Designing a nanobody against a VOC domain-containing protein

The nanobody covers a surface of strands and adjoining loops, with aromatic, polar and charged residues, on a VOC domain-containing protein from Desulfarculaceae.

Target sequence: MGNPFRWVELNTDDLDGAKEFYSEIFDWKMKSFEESSIPYYFINTGGDAEGGMMAKTNPHTPTAWTPFVEVKELSSVCDKVERLGGTILKHKTSVPGMGWFAVIKDPQGALFGLWQPRRD

Starting nanobody: QVQLQESGGGLVQPGGSLRLSCAASGSISRFVLMGWYRQPPGKQREWVATIWSDGDIEYADSVKGRFAISRDNAKNTVYLQMNDLKPEDTAVYYCNAKGPFRRSWGQGTQVTVSS

Backbone model:
Amino acid sequence: MGNPFRWVELNTDDLDGAKEFYSEIFDWKMKSFEESSIPYYFINTGGDAEGGMMAKTNPHTPTAWTPFVEVKELSSVCDKVERLGGTILKHKTSVPGMGWFAVIKDPQGALFGLWQPRRD
Amino acid sequence: QVQLQESGGGLVQPGGSLRLSCAASGSISRFVLMGWYRQPPGKQREWVATIWSDGDIEYADSVKGRFAISRDNAKNTVYLQMNDLKPEDTAVYYCNAKGPFRRSWGQGTQVTVSS
């Protein structure tokens, strides 16, 4: 079994502007995620959601869409990332009750997210 | 990890009704959406209906007015009431649930509409 893409997130310093821009060019409807401690929208693409958009929590975070891929063991993948010339931007971070994530740059500078779901 | 189990499928005559249930092994309040898809014989899976965590509901045009999705958070169950069934509604019906980085699919339940 491969490592599937699970989610795509936009990080932006102008969330309202992004919401307006993408809603104009696509048939996307934004759904607030009230459980989030920061402003976050799920993107309704017609009965479904594959991603969201959120305000930056750090001004040095790039304004970009970040794809997330599921991994079985986040720490071992992060070790491989560093061995192969990548950079860990956000180290393994717990999302209580759900899993762990990390954010990396590949050796060419592209952002990529890694997600390890909690196994019950 | 939340498991989903569909039930309520079967054989029904055209014009009949069925109620599908999707029981979750855990709380459904963590999901941003729950919904139903179906796979007709020899075709790709297609979207049927979605209920969002805020209560908003969406239907595919082909079922609008005949199907009704609902949920019971206390029972961690989502329902699909199917009325005025037609032969083209024959399919395996799948329940799904999604949240941030989370998705679950049930194994499916067969609905056959035949005279």

Numbering runs sequentially along each chain rather than by an antibody scheme. Each step mutates the parent, the best nanobody so far, whose binding loops are CDR1, CDR2 and CDR3. Residues belong to the nanobody unless marked as the target's. All structures and outcomes here come from computation, not experiment.

1. Problem: In CDR2, E58 hydrogen-bonds to target N44 and G47. In CDR3, P100 rests against target F33 and F42, and R102 against target M98. What does E58Y+P100Y+R102Y do? Solution: The modelled interface deteriorates. Y100 reaches additional hydrophobic residues, but Y58 loses the hydrogen bonds and Y102 has no lasting partner. These losses may outweigh the gain.

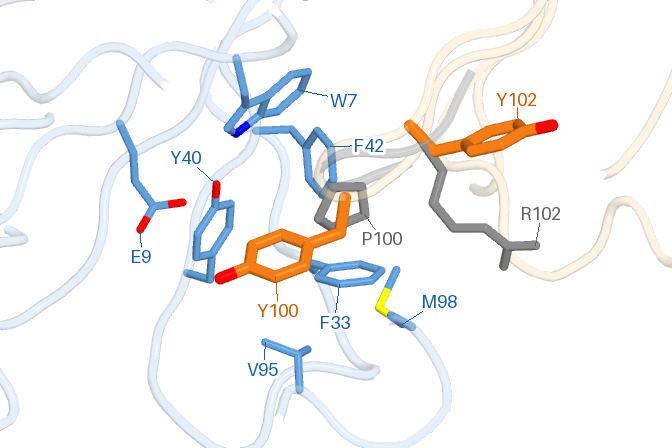
P100Y+R102Y near target F33, Y40, F42 and M98, with old side chains gray, new ones orange and target residues blue. Dashes in these pictures mark polar contacts in a single prediction; a bond that most other predictions lack is treated as absent in the text.

2. Problem: T50 hydrogen-bonds to the backbone of target G47, D54 forms a salt bridge with target K31, and G99 grazes target W7. How does T50V+D54L+G99N fare? Solution: It is predicted to be very damaging, and the nanobody cannot be placed reliably. Removing two polar CDR2 contacts is a plausible cause, though N99 may contribute.

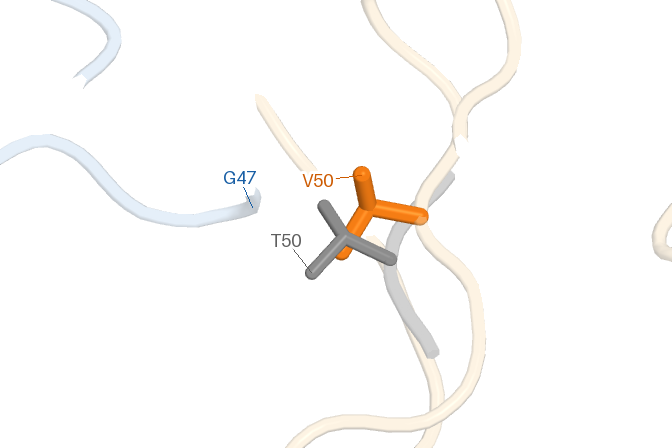
T50V beside target G47.

3. Problem: L33 in CDR1 lies against target D48. What follows from L33E? Solution: The mutant is predicted to bind much more weakly. No dependable binding geometry emerges, perhaps because the new carboxylate is repelled by target D48.

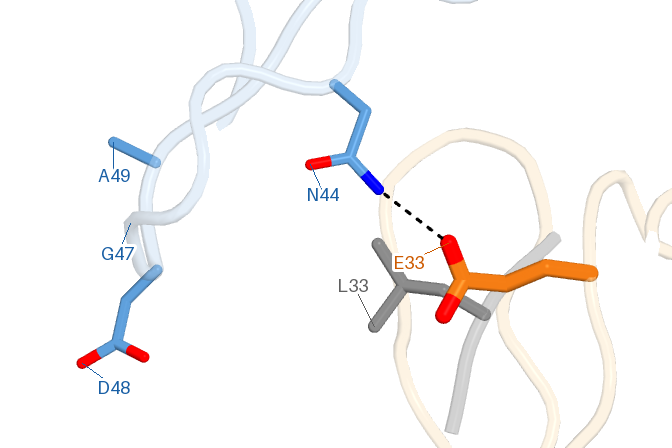
L33E with target N44, G47, D48 and A49.

4. Problem: What if the same leucine, next to target D48, takes a positive charge through L33K? Solution: The mutation is predicted to be damaging. K33 finds no stable partner, and W47 and T50 lose target G47. Since both charges do worse, leucine's nonpolar packing probably matters more here than charge pairing.

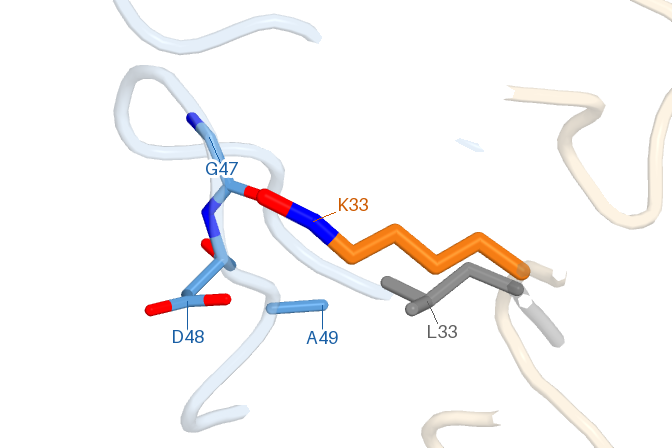
L33K with target G47, D48 and A49.

5. Problem: V32 in CDR1 contacts target F42, and R102 contacts target M98. What is the effect of V32A+R102I? Solution: The modelled interface improves, and this design becomes the parent. A32 meets both target F33 and F42, while I102 keeps target M98. A smaller side chain may fit the rings better, and isoleucine suits a nonpolar methionine, but the two effects are not separated.

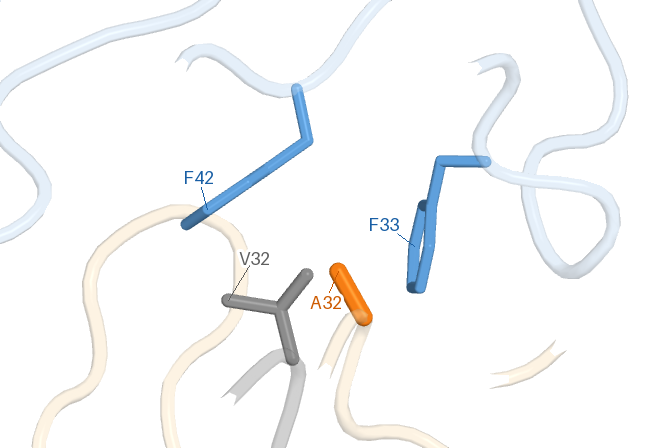
V32A beside target F33 and F42.

6. Problem: S29 brushes target E35, L33 now lies against target F42 and N44, and G99 skims target W7 and F42. What does S29G+L33Y+G99P do? Solution: Predicted binding is far weaker, with no trustworthy placement. Tyrosine may crowd the interface, or the glycine and proline may change the shapes of CDR1 and CDR3.

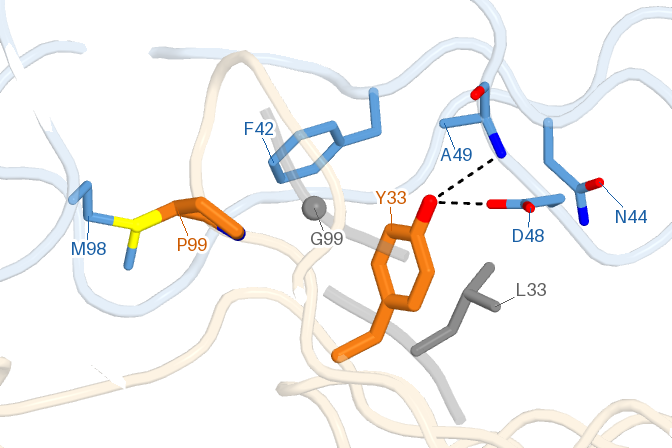
L33Y+G99P near target F42, N44, D48 and M98.

7. Problem: G99 lightly touches target W7 and F42, and F101 sits among target W7, F68 and W115. How does G99V+F101W fare? Solution: The pair is predicted to be damaging. V99 reaches target M98, while W101 keeps the aromatic partners and adds target V95 and a backbone hydrogen bond to target W115. R103 loses target D48, but the contacts do not clearly explain the result.

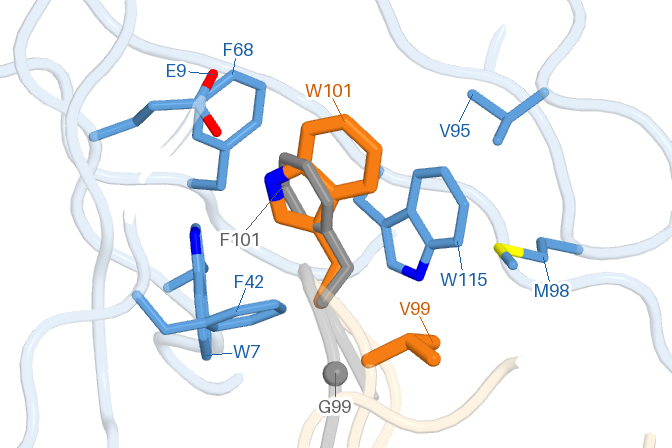
G99V+F101W among target W7, F68, V95, M98 and W115.

8. Problem: K98 in CDR3 contacts target F42 and hydrogen-bonds to the backbone of target G47, while F101 meets target W7, F68 and W115. What follows from K98Y+F101V? Solution: The modelled interface deteriorates sharply, leaving no reliable arrangement. Valine probably cannot cover the aromatic patch, and tyrosine removes a positive charge near an acidic target loop.

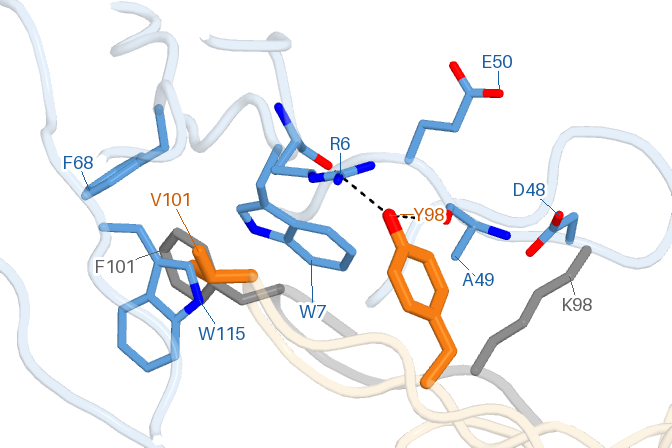
K98Y+F101V near target W7, D48, E50, F68 and W115.

9. Problem: D54 pairs with target K31, K98 contacts target F42 and G47, and G99 grazes target W7 and F42. What does D54E+K98F+G99R do? Solution: The design is predicted to bind much more weakly. The nanobody shifts, with F98 against target W7, F42 and A49, and R99 against target M98. E54 loses the salt bridge, suggesting that the new packing does not replace the polar contacts.

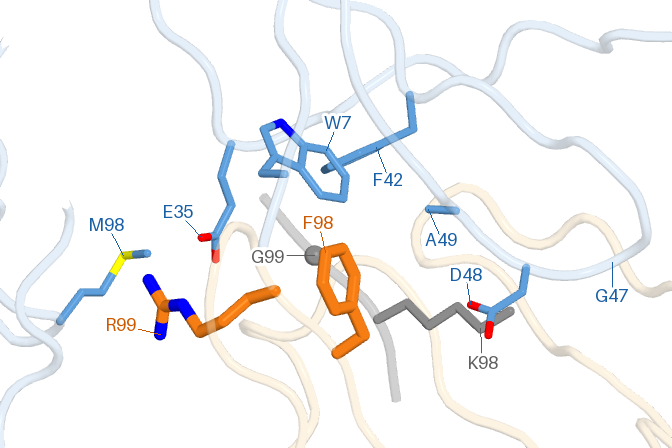
K98F+G99R near target W7, F42, A49 and M98.

10. Problem: With K98 against target F42 and G47, and G99 skimming target W7 and F42, how does K98R+G99A fare? Solution: It is predicted to be advantageous and becomes the parent. R98 forms a salt bridge with target E50, while A99 makes only glancing contacts. Arginine's longer reach is a likely reason, although alanine could also steady the loop.

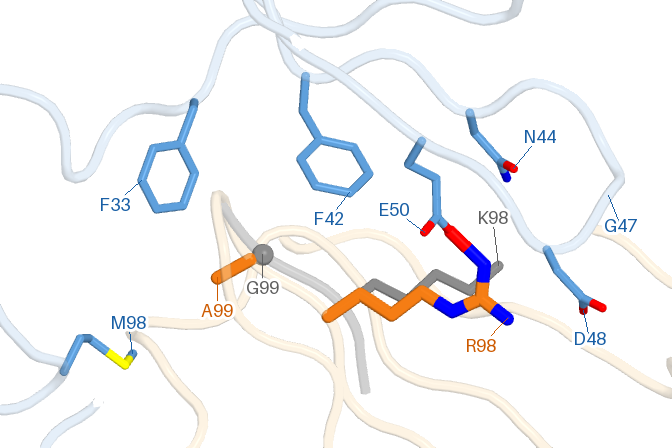
K98R+G99A near target F33, F42, E50 and M98.

11. Problem: D54 forms a salt bridge with target K31, and E58 now forms one with target K29. What is the effect of D54E+E58F? Solution: The modelled interface deteriorates greatly. F58 leans on target K31, but both salt bridges disappear. These target lysines seem to favor acidic partners of the appropriate length.

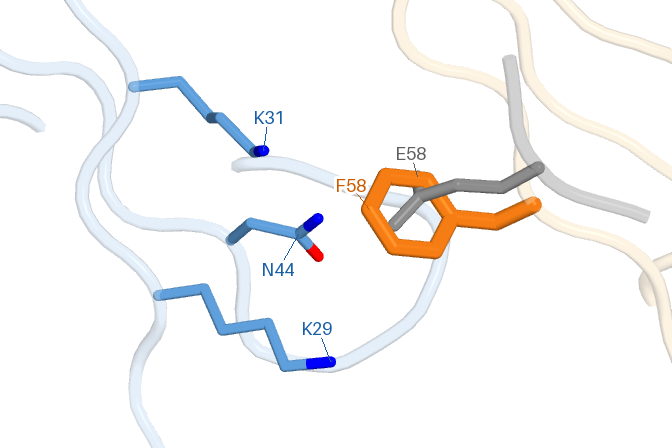
E58F with target K29, K31 and N44.

12. Problem: S53 and I57 in CDR2 have no lasting target contact, and A99 brushes target W7, F33, F42 and M98. What does S53H+I57T+A99T do? Solution: The design is predicted to bind more tightly and becomes the parent. H53 meets target F33 and hydrogen-bonds to the backbone of target S32, while the new threonines touch little or nothing. The nanobody shifts, restoring contacts of L33, W47 and T50 with target G47 and D48, which may account for part of the gain.

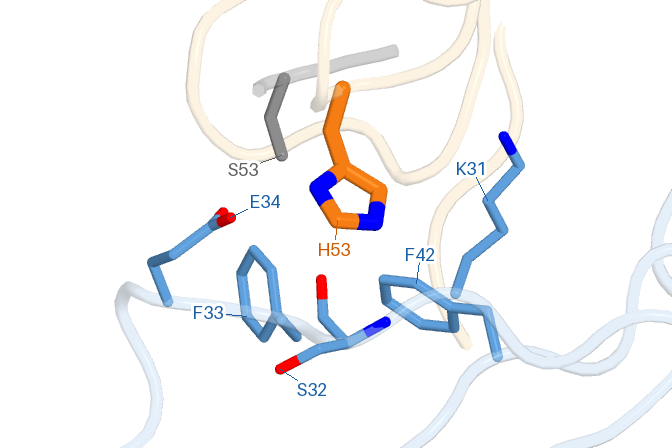
S53H near target K31, S32, F33 and E34.

13. Problem: W52 in CDR2 spans target K31, N44, G47, D48 and A49. What follows from W52Y? Solution: This mutation is predicted to be severely damaging. Y52 keeps target K31 and hydrogen-bonds to target N44, but gives up the rest. Tryptophan's broad double ring probably bridges strand and loop as a single ring cannot.

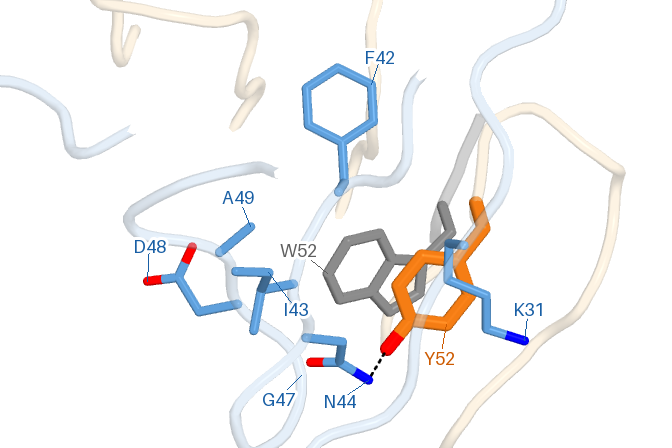
W52Y with target K31, N44, G47, D48 and A49.

14. Problem: R98 pairs with target E50, touches target W7 and hydrogen-bonds to the backbones of target R6 and A49. F101 lies among target W7, F68 and W115. How does R98F+F101E fare? Solution: Much weaker binding is predicted, and no credible placement is found. Phenylalanine cannot sustain the polar network, and glutamate puts a charge against a hydrophobic patch; either could be responsible.

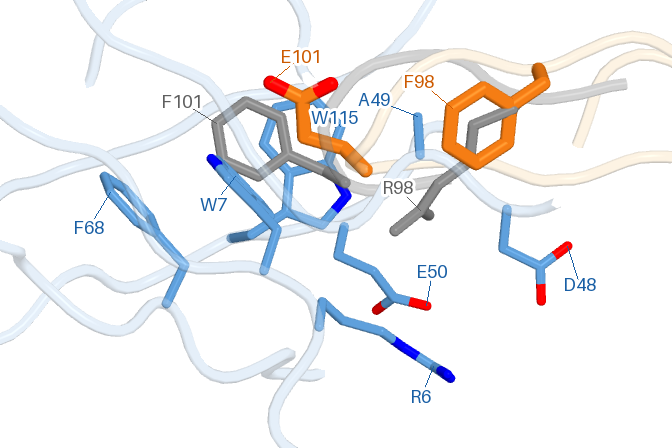
R98F+F101E near target R6, W7, E50, F68 and W115.

15. Problem: L33 touches target D48, T50 hydrogen-bonds to target G47, and W52 covers target K31, N44 and G47 through A49. What does L33K+T50F+W52F do? Solution: The modelled interface deteriorates. The nanobody moves, F50 meets target G46, and F52 keeps only target K31 and N44. K33 bonds to target N44 and E50, perhaps partly offsetting the lost hold around target G47.

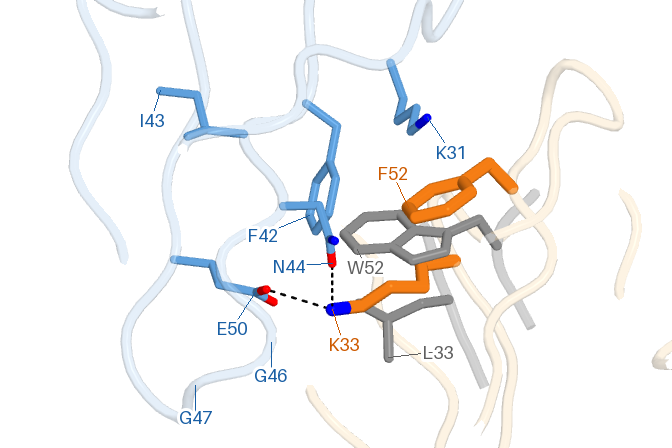
L33K+W52F near target K31, F42, N44 and E50.

16. Problem: E58 hydrogen-bonds to target N44 and G47, and T99 grazes target W7 and M98. What is the effect of E58L+T99L? Solution: The pair is predicted to be highly damaging. L99 reaches target F33, but L58 cannot make the hydrogen bonds, and H53 loses its bond to target S32. Lost polar contacts and extra bulk at position 99 may both count.

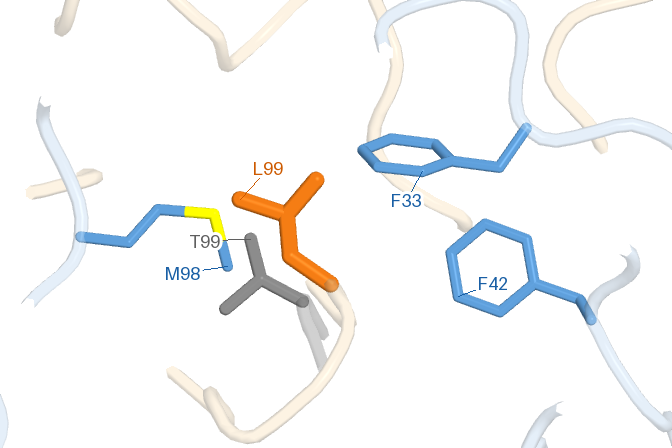
T99L with target F33, F42 and M98.

17. Problem: A32 rests against target F42. What follows from A32G? Solution: Tighter binding is predicted, and the mutant becomes the parent. G32 only skims target F33 and F42, but P100 gains target F33 and Y40. Removing the methyl group may let CDR3 settle against these rings, even though H53 and E58 each lose a hydrogen bond.

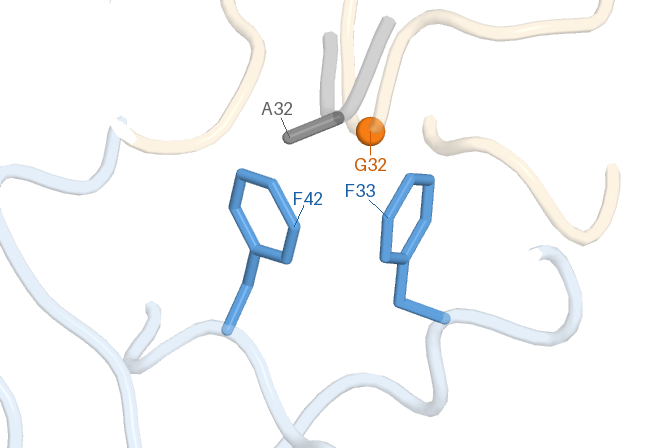
A32G beside target F33 and F42.

18. Problem: T50 hydrogen-bonds to the backbone of target G47, and E58 to target N44. How does T50W+E58G fare? Solution: The modelled interface deteriorates severely. W50 still touches target G47, but both bonds vanish and W52 loses target G47 through A49. The bulky new ring may push that loop away from W52.

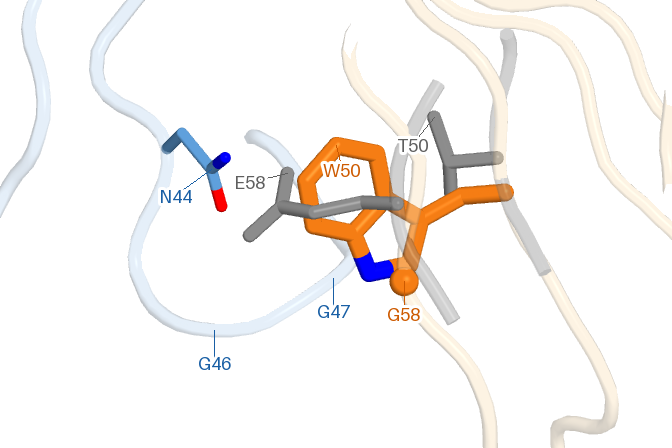
T50W+E58G near target N44, G46 and G47.

19. Problem: R30 brushes target F33, E35 and P96, the nanobody's F101 meets target W7, F68 and W115, and R103 bonds to target D48, A49 and E50. What does R30K+F101Y+R103S do? Solution: The design is predicted to bind far more weakly. K30 stays peripheral, Y101 keeps the aromatic contacts and adds a hydrogen bond to target E9, and S103 has no steady partner. Losing R103's salt bridges is a likely cause, though it is not tested alone.

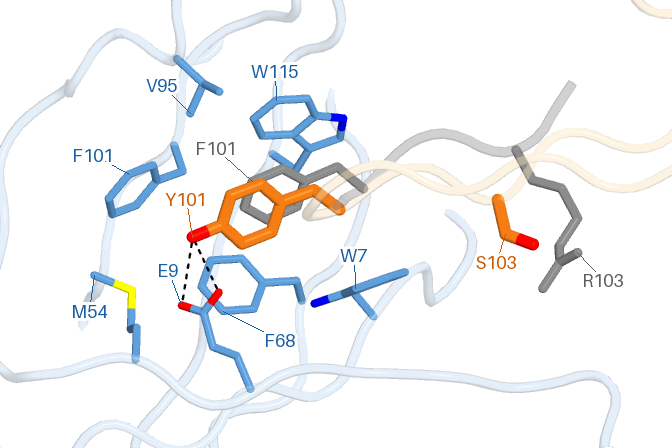
F101Y+R103S near target W7, E9, F68 and W115.

The best design comes from step 17. It carries V32G+S53H+I57T+K98R+G99T+R102I relative to the start and is predicted to bind much more tightly, with a confidently modelled interface.

Final nanobody: QVQLQESGGGLVQPGGSLRLSCAASGSISRFGLMGWYRQPPGKQREWVATIWHDGDTEYADSVKGRFAISRDNAKNTVYLQMNDLKPEDTAVYYCNARTPFIRSWGQGTQVTVSS

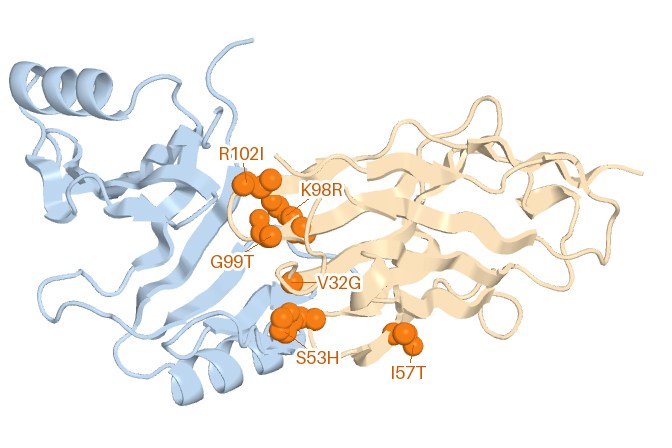
The final complex, with the target pale blue, the nanobody pale orange and side chains that differ from the start as orange spheres.

The predictions favor a CDR3 that combines nonpolar packing with positive charge. F101 covers target W7, F68 and W115, P100 meets target F33, Y40 and F42, and I102 lies against target M98. Arginines at 98 and 103 pair with target E50, and R103 also with target D48.

Around target G47 and D48, the models favor tryptophan at 52, leucine at 33 and a small hydrogen-bonding threonine at 50. Aspartates at 54 and 56 pair with target K31, glutamate at 58 bonds to target N44, and histidine at 53 contacts target F33. Position 32 does best with glycine.

Single mutations argue against a charge at 33 or a smaller ring at 52. Combined mutations give less certain warnings against aromatics at 50 or 98, long side chains at 99, replacing F101, and removing the charges at 54, 58 or 103. On this surface, extra packing bought at the cost of salt bridges and hydrogen bonds is usually predicted to weaken binding.